Reading a Helix-Turn-Helix Surface Through Nanobody Substitutions

The surface covered here is a mostly greasy strip of helix edged with charge, running into a loop. It belongs to a DNA-binding helix-turn-helix protein from Bifidobacterium, and the sequence shown may be one domain of it. The binder is a nanobody. All structures and all verdicts on binding below are computed from modelled interfaces, not measured.

Target sequence: MIESKLTTTKEQAMSLKSMIEKRHTTQTQLAQKSGIPQPTISEYVTGKRPVSNMTVGTALKLMEALNTKKIHDLM

Starting binder sequence: QVQLQESGGGLVQPGGSLRLSCAASGTTISSNTMGWYRQAPGKERELVASILPSGFEFYAESVEGRFTISRDNVKNTLYLQMNSLKPEDTAMYYCRDDNSGSWGQGTQVTVSS

The two are predicted to dock like this:
């Protein structure tokens, strides 16, 4: 019964991780293509940085680099 | 200092079209992430469309296929072409420079039968 509170951030991080894997790319390659520092991408993927705090500019850069127009693919 | 001035709003019937303009000074819009936002009465301001310096465009699901964001880099002006307008599109529309965080004063769009 204590588990449900922890799943939201974990699920969001897995969506970005899943997109990186689906596109057959790496965090380093995503950083190079998007211009977002690889440590910042790592923090989104691991859940250390909530994707809900992402600026519009950062979100669009990641979407462009991952070839998606669906913002929920990052979340 | 960044200044953004919206224009082109008005009253239009459902199914109609409008083109909004945002004249910018103090910034170069082709180098920035630019966006259109709207705020309907009693609602929070929401992102409608945005464009990266690269030309990558984003649209909210509610306007996808009906609205087109564009820019004229010579005139330093951002546009929103709005087609097939619905009563639900009624709002104050704002231009934003995401890099500076600057907002325009807004232009009213009213879609009424």
């Amino acid at each position: 019964m204590i588990e449900s509170k922890l799943t939201t951030t974990k699920e969001q991080a897995m969506s970005l991780k899943s997109m990186i894997e689906k596109r057959h790319t790496t965090q380093t390659q995503l950083a190079q293509k998007s211009g977002i520092p690889q440590p910042t991408i790592s923090e989104y993927v691991t859940g250390k940085r909530p994707v809900s705090n992402m600026t519009v500019g950062t979100a669009l850069k990641l979407m462009e680099a991952l070839n998606t127009k669906k913002i929920h693919d990052l979340m | 200092q960044v200044q953004l001035q919206e224009s082109g709003g008005g009253l239009v019937q459902p199914g109609g079209s409008l083109r909004l303009s945002c004249a910018a000074s103090g910034t170069t819009i082709s180098s920035n992430t630019m966006g259109w936002y709207r705020q309907a009465p009693g609602k929070e301001r929401e992102l409608v469309a945005s464009i990266l310096p690269s030309g990558f465009e984003f649209y909210a699901e509610s306007v996808e296929g009906r609205f087109t964001i564009s820019r004229d880099n010579v005139k330093n002006t951002l546009y929103l072409q709005m087609n097939s307008l619905k009563p639900e599109d009624t709002a104050m529309y704002y231009c934003r420079d995401d890099n500076s965080g600057s907002w325009g004063q807004g232009t009213q769009v009213t879609v009424s039968s």

Both chains are numbered sequentially, so the binder's numbers follow no antibody scheme. On the target, V56, G57, L60, K61, M63 and E64 lie on helix, while T68 and K69 lie in a loop. In the starting model, the binder's second CDR loop does most of the work: L52, F56 and F58 lie against the L60 region, S54 hydrogen-bonds to E64, and the backbone of E57 hydrogen-bonds to K69. Elsewhere, T33 in CDR1 meets G57, framework L47 meets V56, and the side chain of D98 in CDR3 hydrogen-bonds to the backbone of G57. Each mutant below is compared with the parent, the best design so far.

Mutant 1: L52E + S54H, both in CDR2. In the parent, L52 rests against target L60, K61 and E64, and S54 hydrogen-bonds to E64. The mutant's engagement with the target likely fades, and by a large margin, so the parent stays. The model finds no trustworthy placement for either new side chain. A charged glutamate is probably a poor stand-in for a greasy leucine beside L60.

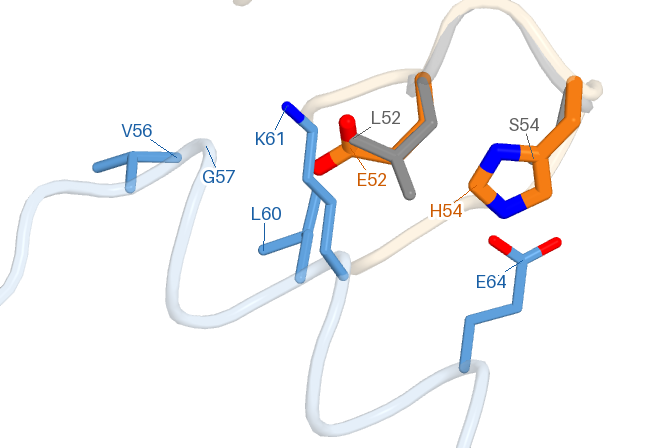
L52E + S54H laid onto the parent's pose near target L60, K61 and E64, with old side chains gray, new ones orange and target residues blue. In every panel, a dashed line is a polar contact in that particular model; only those that persist from model to model count as bonds in the text.

Mutant 2: F58A + D98M. F58, in CDR2, covers target L60, M63 and I71; D98, in CDR3, bonds to the backbone of G57. F58A + D98M in the binder: predicted to weaken binding to the target greatly. The parent is kept. Neither new residue is placed reliably. Alanine gives up nearly all of phenylalanine's bulk, a likely cost, though the share owed to D98M is unknown.

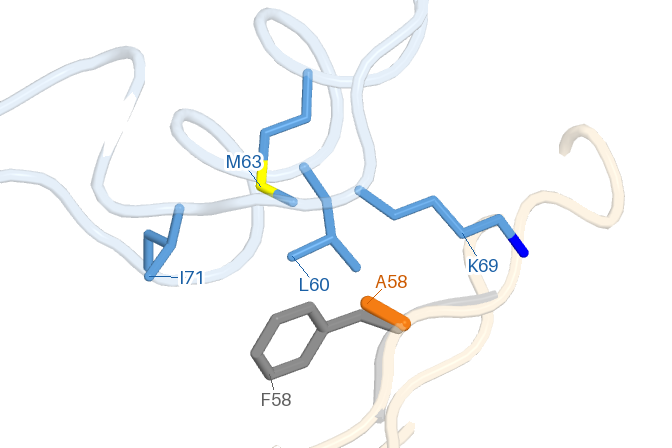
F58A laid onto the parent's pose, with target L60, M63, K69 and I71.

Mutant 3: L52Y + S54R. The same two CDR2 positions are in play: L52 against L60, K61 and E64, and S54 bonded to E64. Regarding the target, this mutant is predicted to be a far worse binder than the parent, which remains in place. Again the new side chains have no dependable pose. Arginine's positive charge could in principle attract E64, but that does not rescue the pair; tyrosine may simply be too large for leucine's place.

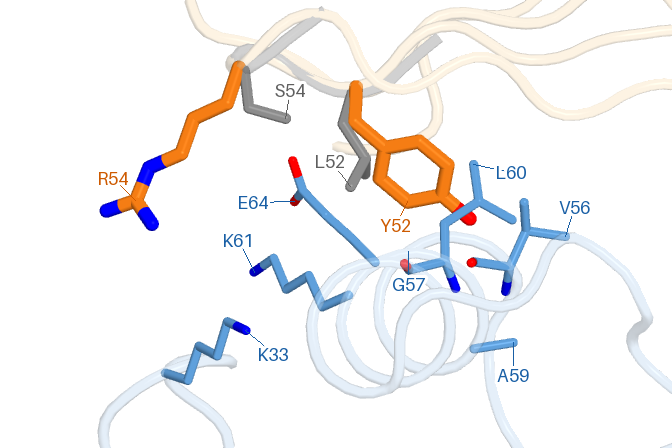
L52Y + S54R laid onto the parent's pose, with target L60, K61 and E64 among the residues drawn.

Mutant 4: L52W + F56Y. L52 has the contacts just described, and F56, also in CDR2, touches target L60, M63, E64 and K69. The mutant's engagement with the target likely fades sharply, and the parent is unchanged. Neither replacement settles in the model. Tyrosine keeps an aromatic ring at 56, so the bulk of tryptophan at 52 is the likelier problem, but the two are not separated.

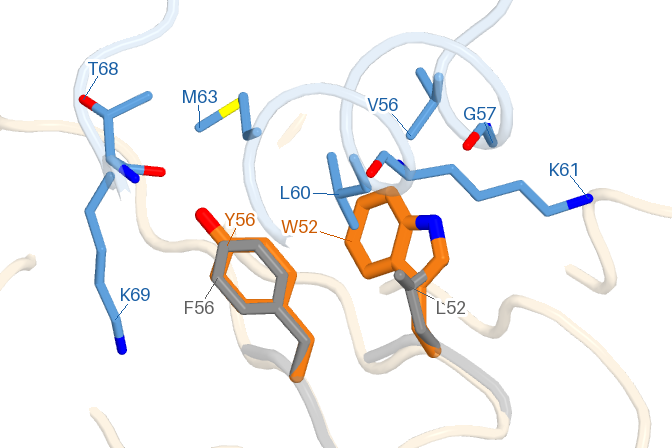
L52W + F56Y laid onto the parent's pose, with target L60, K61, M63 and K69 among the residues drawn.

Mutant 5: F56I + F58L. These two phenylalanines share L60 and M63; F56 also reaches E64 and K69, and F58 reaches I71. F56I + F58L in the binder: predicted to weaken binding to the target by a wide margin. The parent carries on. No reliable pose emerges for either residue. Both replacements are greasy but lack a ring, which suggests that greasiness alone is not enough here.

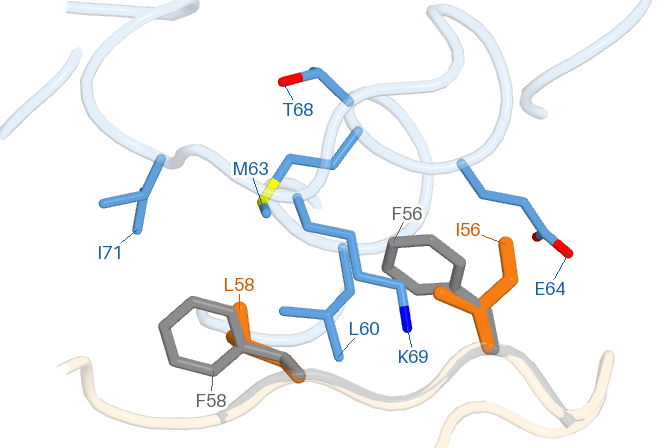
F56I + F58L laid onto the parent's pose, with target L60, M63, E64, K69 and I71 among the residues drawn.

Mutant 6: F56W + D98L. F56 touches L60, M63, E64 and K69, and D98 bonds to the backbone of G57. Regarding the target, this mutant is predicted to be a better binder than the parent, and both substitutions are carried forward. W56 now lies against E64 and K69, while L98 trades the hydrogen bond for contact with V56. Binder L47 loses V56, and L52 loses K61. A greasy side chain suits V56, and a larger ring may help at 56, but the credit is shared.

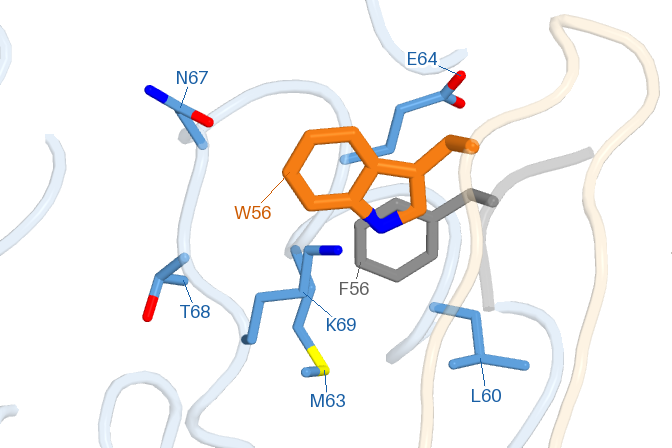
F56W in the binder, with target L60, M63, E64 and K69 among the residues drawn.

Mutant 7: S50T + E57R, both in CDR2. In the new parent, S50 sits against L60, and E57 makes its backbone hydrogen bond to K69. The mutant's engagement with the target likely fades, again heavily, and the parent holds. Neither new residue gets a dependable pose. Arginine brings positive charge close to the positive K69, a plausible source of repulsion, though S50T may contribute.

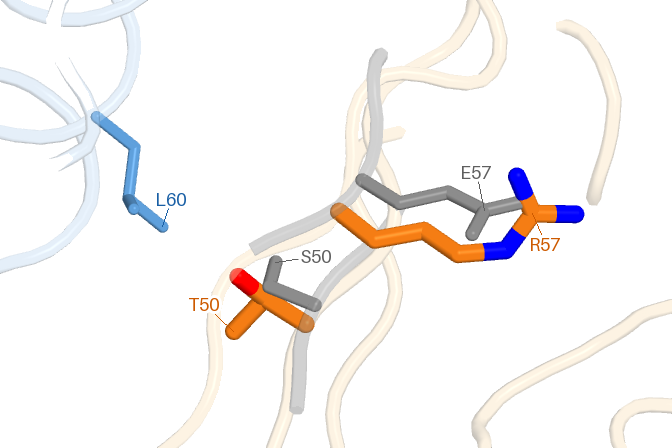
S50T + E57R in the binder, with target L60.

Mutant 8: L52V + F58M. L52 now touches L60 and E64, and F58 covers L60 and M63. L52V + F58M in the binder: predicted to weaken binding to the target severely. The parent does not change. The model cannot place either side chain with confidence. Valine is smaller than leucine and methionine has no ring, so both probably cover L60 less well.

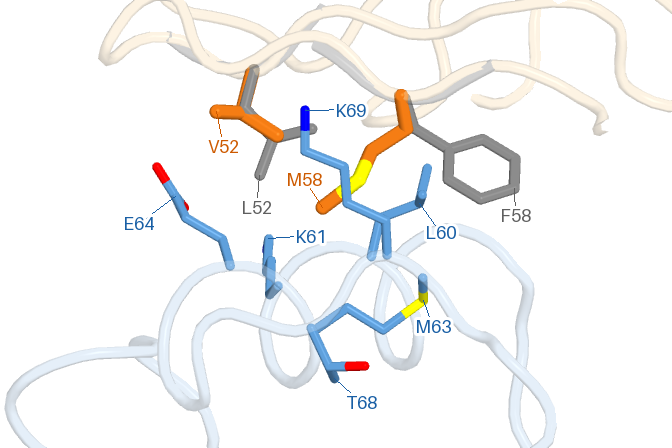
L52V + F58M laid onto the parent's pose, with target L60, M63 and E64 among the residues drawn.

Mutant 9: E57A + F58E. E57 supplies the backbone hydrogen bond to K69, and its neighbor F58 covers L60 and M63. Regarding the target, this mutant is predicted to be a far worse binder than the parent, which is retained. Both new residues lack a reliable pose. The likelier culprit is E58, which sets a negative charge against greasy L60 and M63.

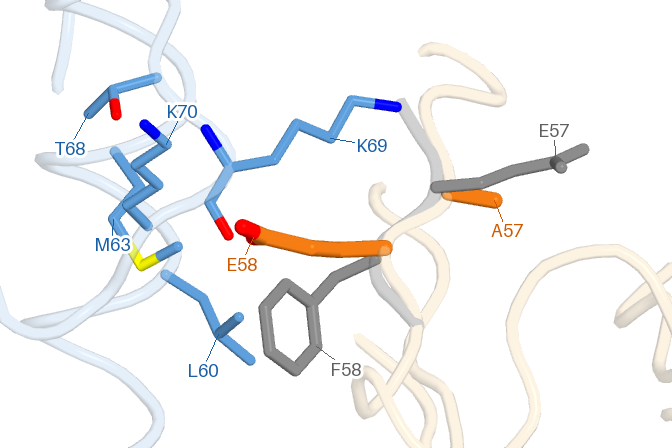
E57A + F58E laid onto the parent's pose, with target L60, M63 and K69 among the residues drawn.

Mutant 10: E57T + N99D. E57 has the same backbone bond to K69; N99, in CDR3, makes no steady contact. The mutant's engagement with the target likely intensifies, and both substitutions join the parent. T57 keeps the backbone bond, and D99 forms a salt bridge with K61. That pairing of opposite charges is the most visible gain, though E57T could also contribute.

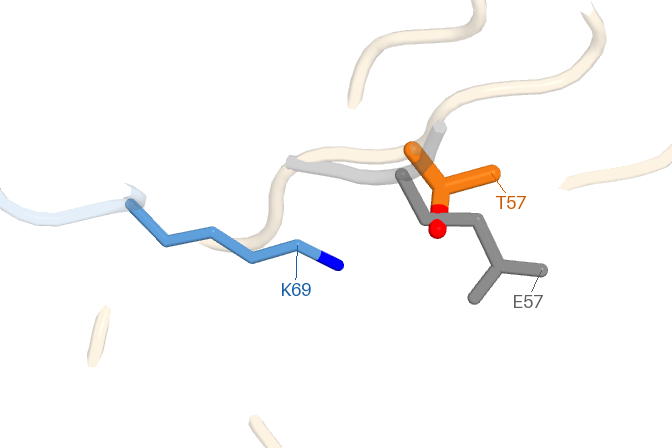
E57T in the binder, with target K69.

Mutant 11: L52Y + S54K. L52 lies on L60 and E64, and S54 bonds to E64. L52Y + S54K in the binder: predicted to weaken binding to the target by a large margin, leaving the parent as it was. Neither residue finds a trustworthy position. As with arginine earlier, a positive charge at 54 does not make up for whatever the pair loses, and tyrosine's size at 52 remains a suspect.

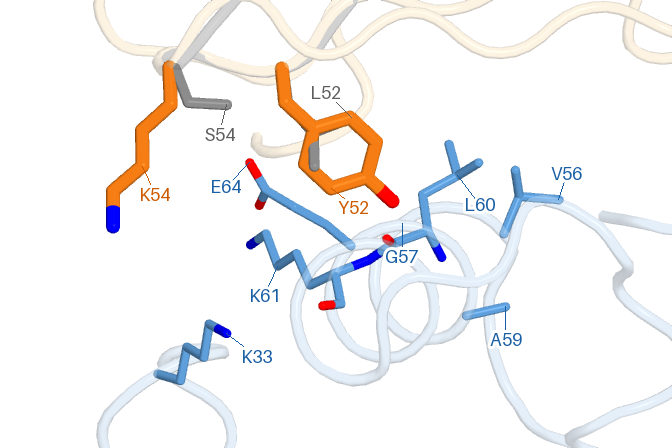
L52Y + S54K laid onto the parent's pose, with target L60, K61 and E64 among the residues drawn.

Mutant 12: T33I + S50N. T33, in CDR1, grazes L60 and K61, and S50 makes only slight contact with L60. Regarding the target, this mutant is predicted to be a far worse binder than the parent, which stands. Yet the new side chains do make contact: I33 with K61, and N50 with L60. What disappears is the salt bridge between D99 and K61, and losing that charge pair may explain part of the drop.

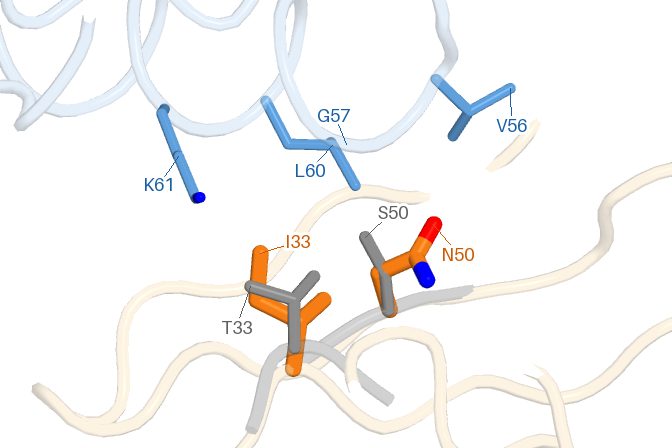
T33I + S50N in the binder, with target V56, G57, L60 and K61.

Mutant 13: I29V + F58Y. I29, in CDR1, has no steady contact, and F58 covers L60 and M63. The mutant's engagement with the target likely remains steady, so neither substitution is adopted. V29 is as uninvolved as I29 was, and Y58 keeps both of the old contacts. Tyrosine retains the aromatic ring, which is probably why little changes.

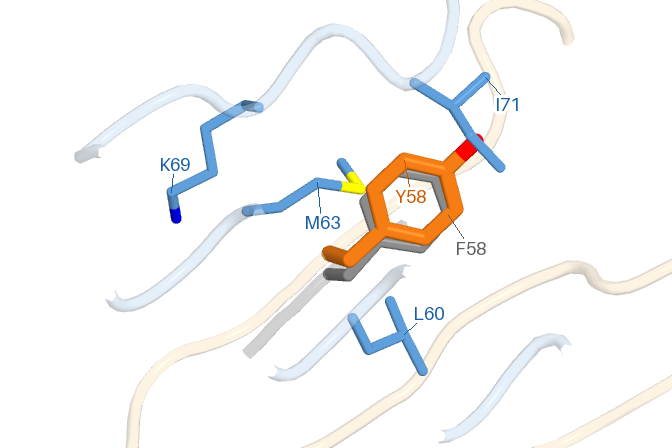
F58Y in the binder, with target L60, M63, K69 and I71.

Mutant 14: L52W + T57I. L52 touches L60 and E64, and T57 holds the backbone bond to K69. L52W + T57I in the binder: predicted to weaken binding to the target greatly. The parent stays. No confident placement results for either residue. Tryptophan is much larger than leucine and may not fit at 52, but isoleucine's part cannot be ruled out.

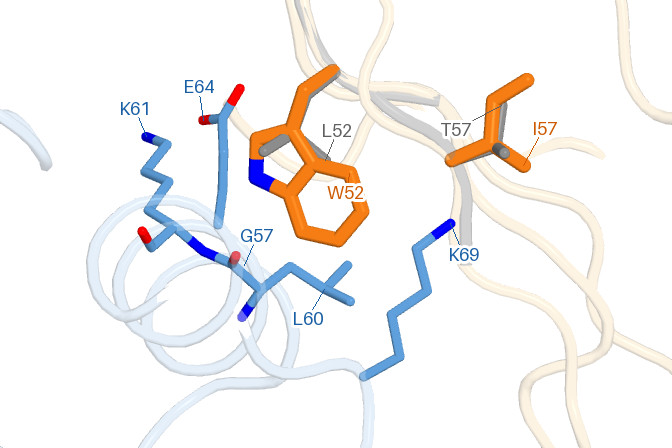
L52W + T57I laid onto the parent's pose, with target L60, K61, E64 and K69 among the residues drawn.

Mutant 15: W56F + F58V. W56 lies against M63, E64 and K69, and F58 against L60 and M63. Regarding the target, this mutant is predicted to be a worse binder than the parent, though not drastically so, and the parent is kept. Both new residues touch the same target residues as before, and T57 even gains a hydrogen bond to K69. The contact list therefore does not explain the loss; smaller side chains covering less surface are a reasonable guess.

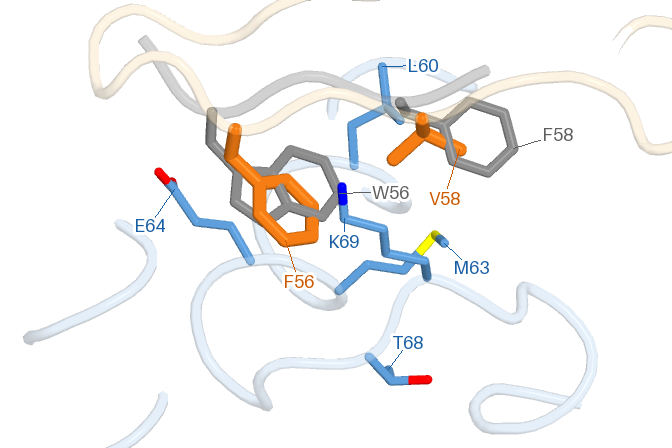
W56F + F58V in the binder, with target L60, M63, E64 and K69 among the residues drawn.

Mutant 16: S50A + F58W. S50 barely reaches L60, and F58 covers L60 and M63. The mutant's engagement with the target likely intensifies, and both substitutions are carried forward. A50 now sits firmly against L60. W58 keeps L60 and M63, adds K69, and its side chain hydrogen-bonds to the K69 backbone. A larger ring that can also hydrogen-bond plausibly helps, with S50A's share unresolved.

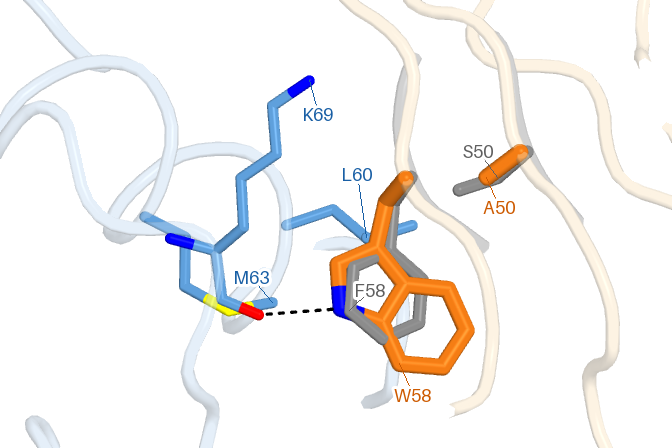
S50A + F58W in the binder, with target L60, M63 and K69.

This last mutant is the best design overall, predicted to bind far better than the start, with moderate confidence in its modelled interface. It carries S50A, F56W, E57T, F58W, D98L and N99D.

Final binder sequence: QVQLQESGGGLVQPGGSLRLSCAASGTTISSNTMGWYRQAPGKERELVAAILPSGWTWYAESVEGRFTISRDNVKNTLYLQMNSLKPEDTAMYYCRDLDSGSWGQGTQVTVSS

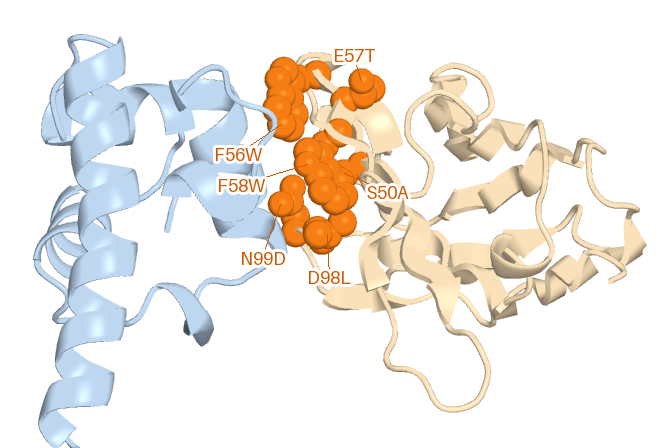
The whole final complex, target pale blue and binder pale orange, with the side chains that differ from the start as orange spheres.

What does this target want from a binder? The predictions favor a CDR2 loop that lays broad aromatic side chains over L60, M63 and K69. Position 58 gives the clearest lesson: tryptophan appears in the best design, tyrosine roughly matches phenylalanine, and every mutant with a non-aromatic residue there fares worse. Position 56 also seems to favor a large ring, tryptophan above all, though it was never changed alone.

Leucine is worth keeping at 52, against L60 and E64; glutamate, valine, tyrosine and tryptophan all appear in much weaker mutants, always with a partner. Serine is likewise the safe choice at 54, where it bonds to E64, since histidine, arginine and lysine came only in failing pairs. At 50, small alanine is favored against L60, while threonine and asparagine sit in poor mutants. At 57, the backbone bond to K69 matters, and threonine is compatible with it; arginine is best avoided.

In CDR3, the predictions favor a greasy leucine at 98 beside V56 and an acidic aspartate at 99 facing K61. Above all, avoid placing charge against the greasy strip, or trading its rings for smaller side chains.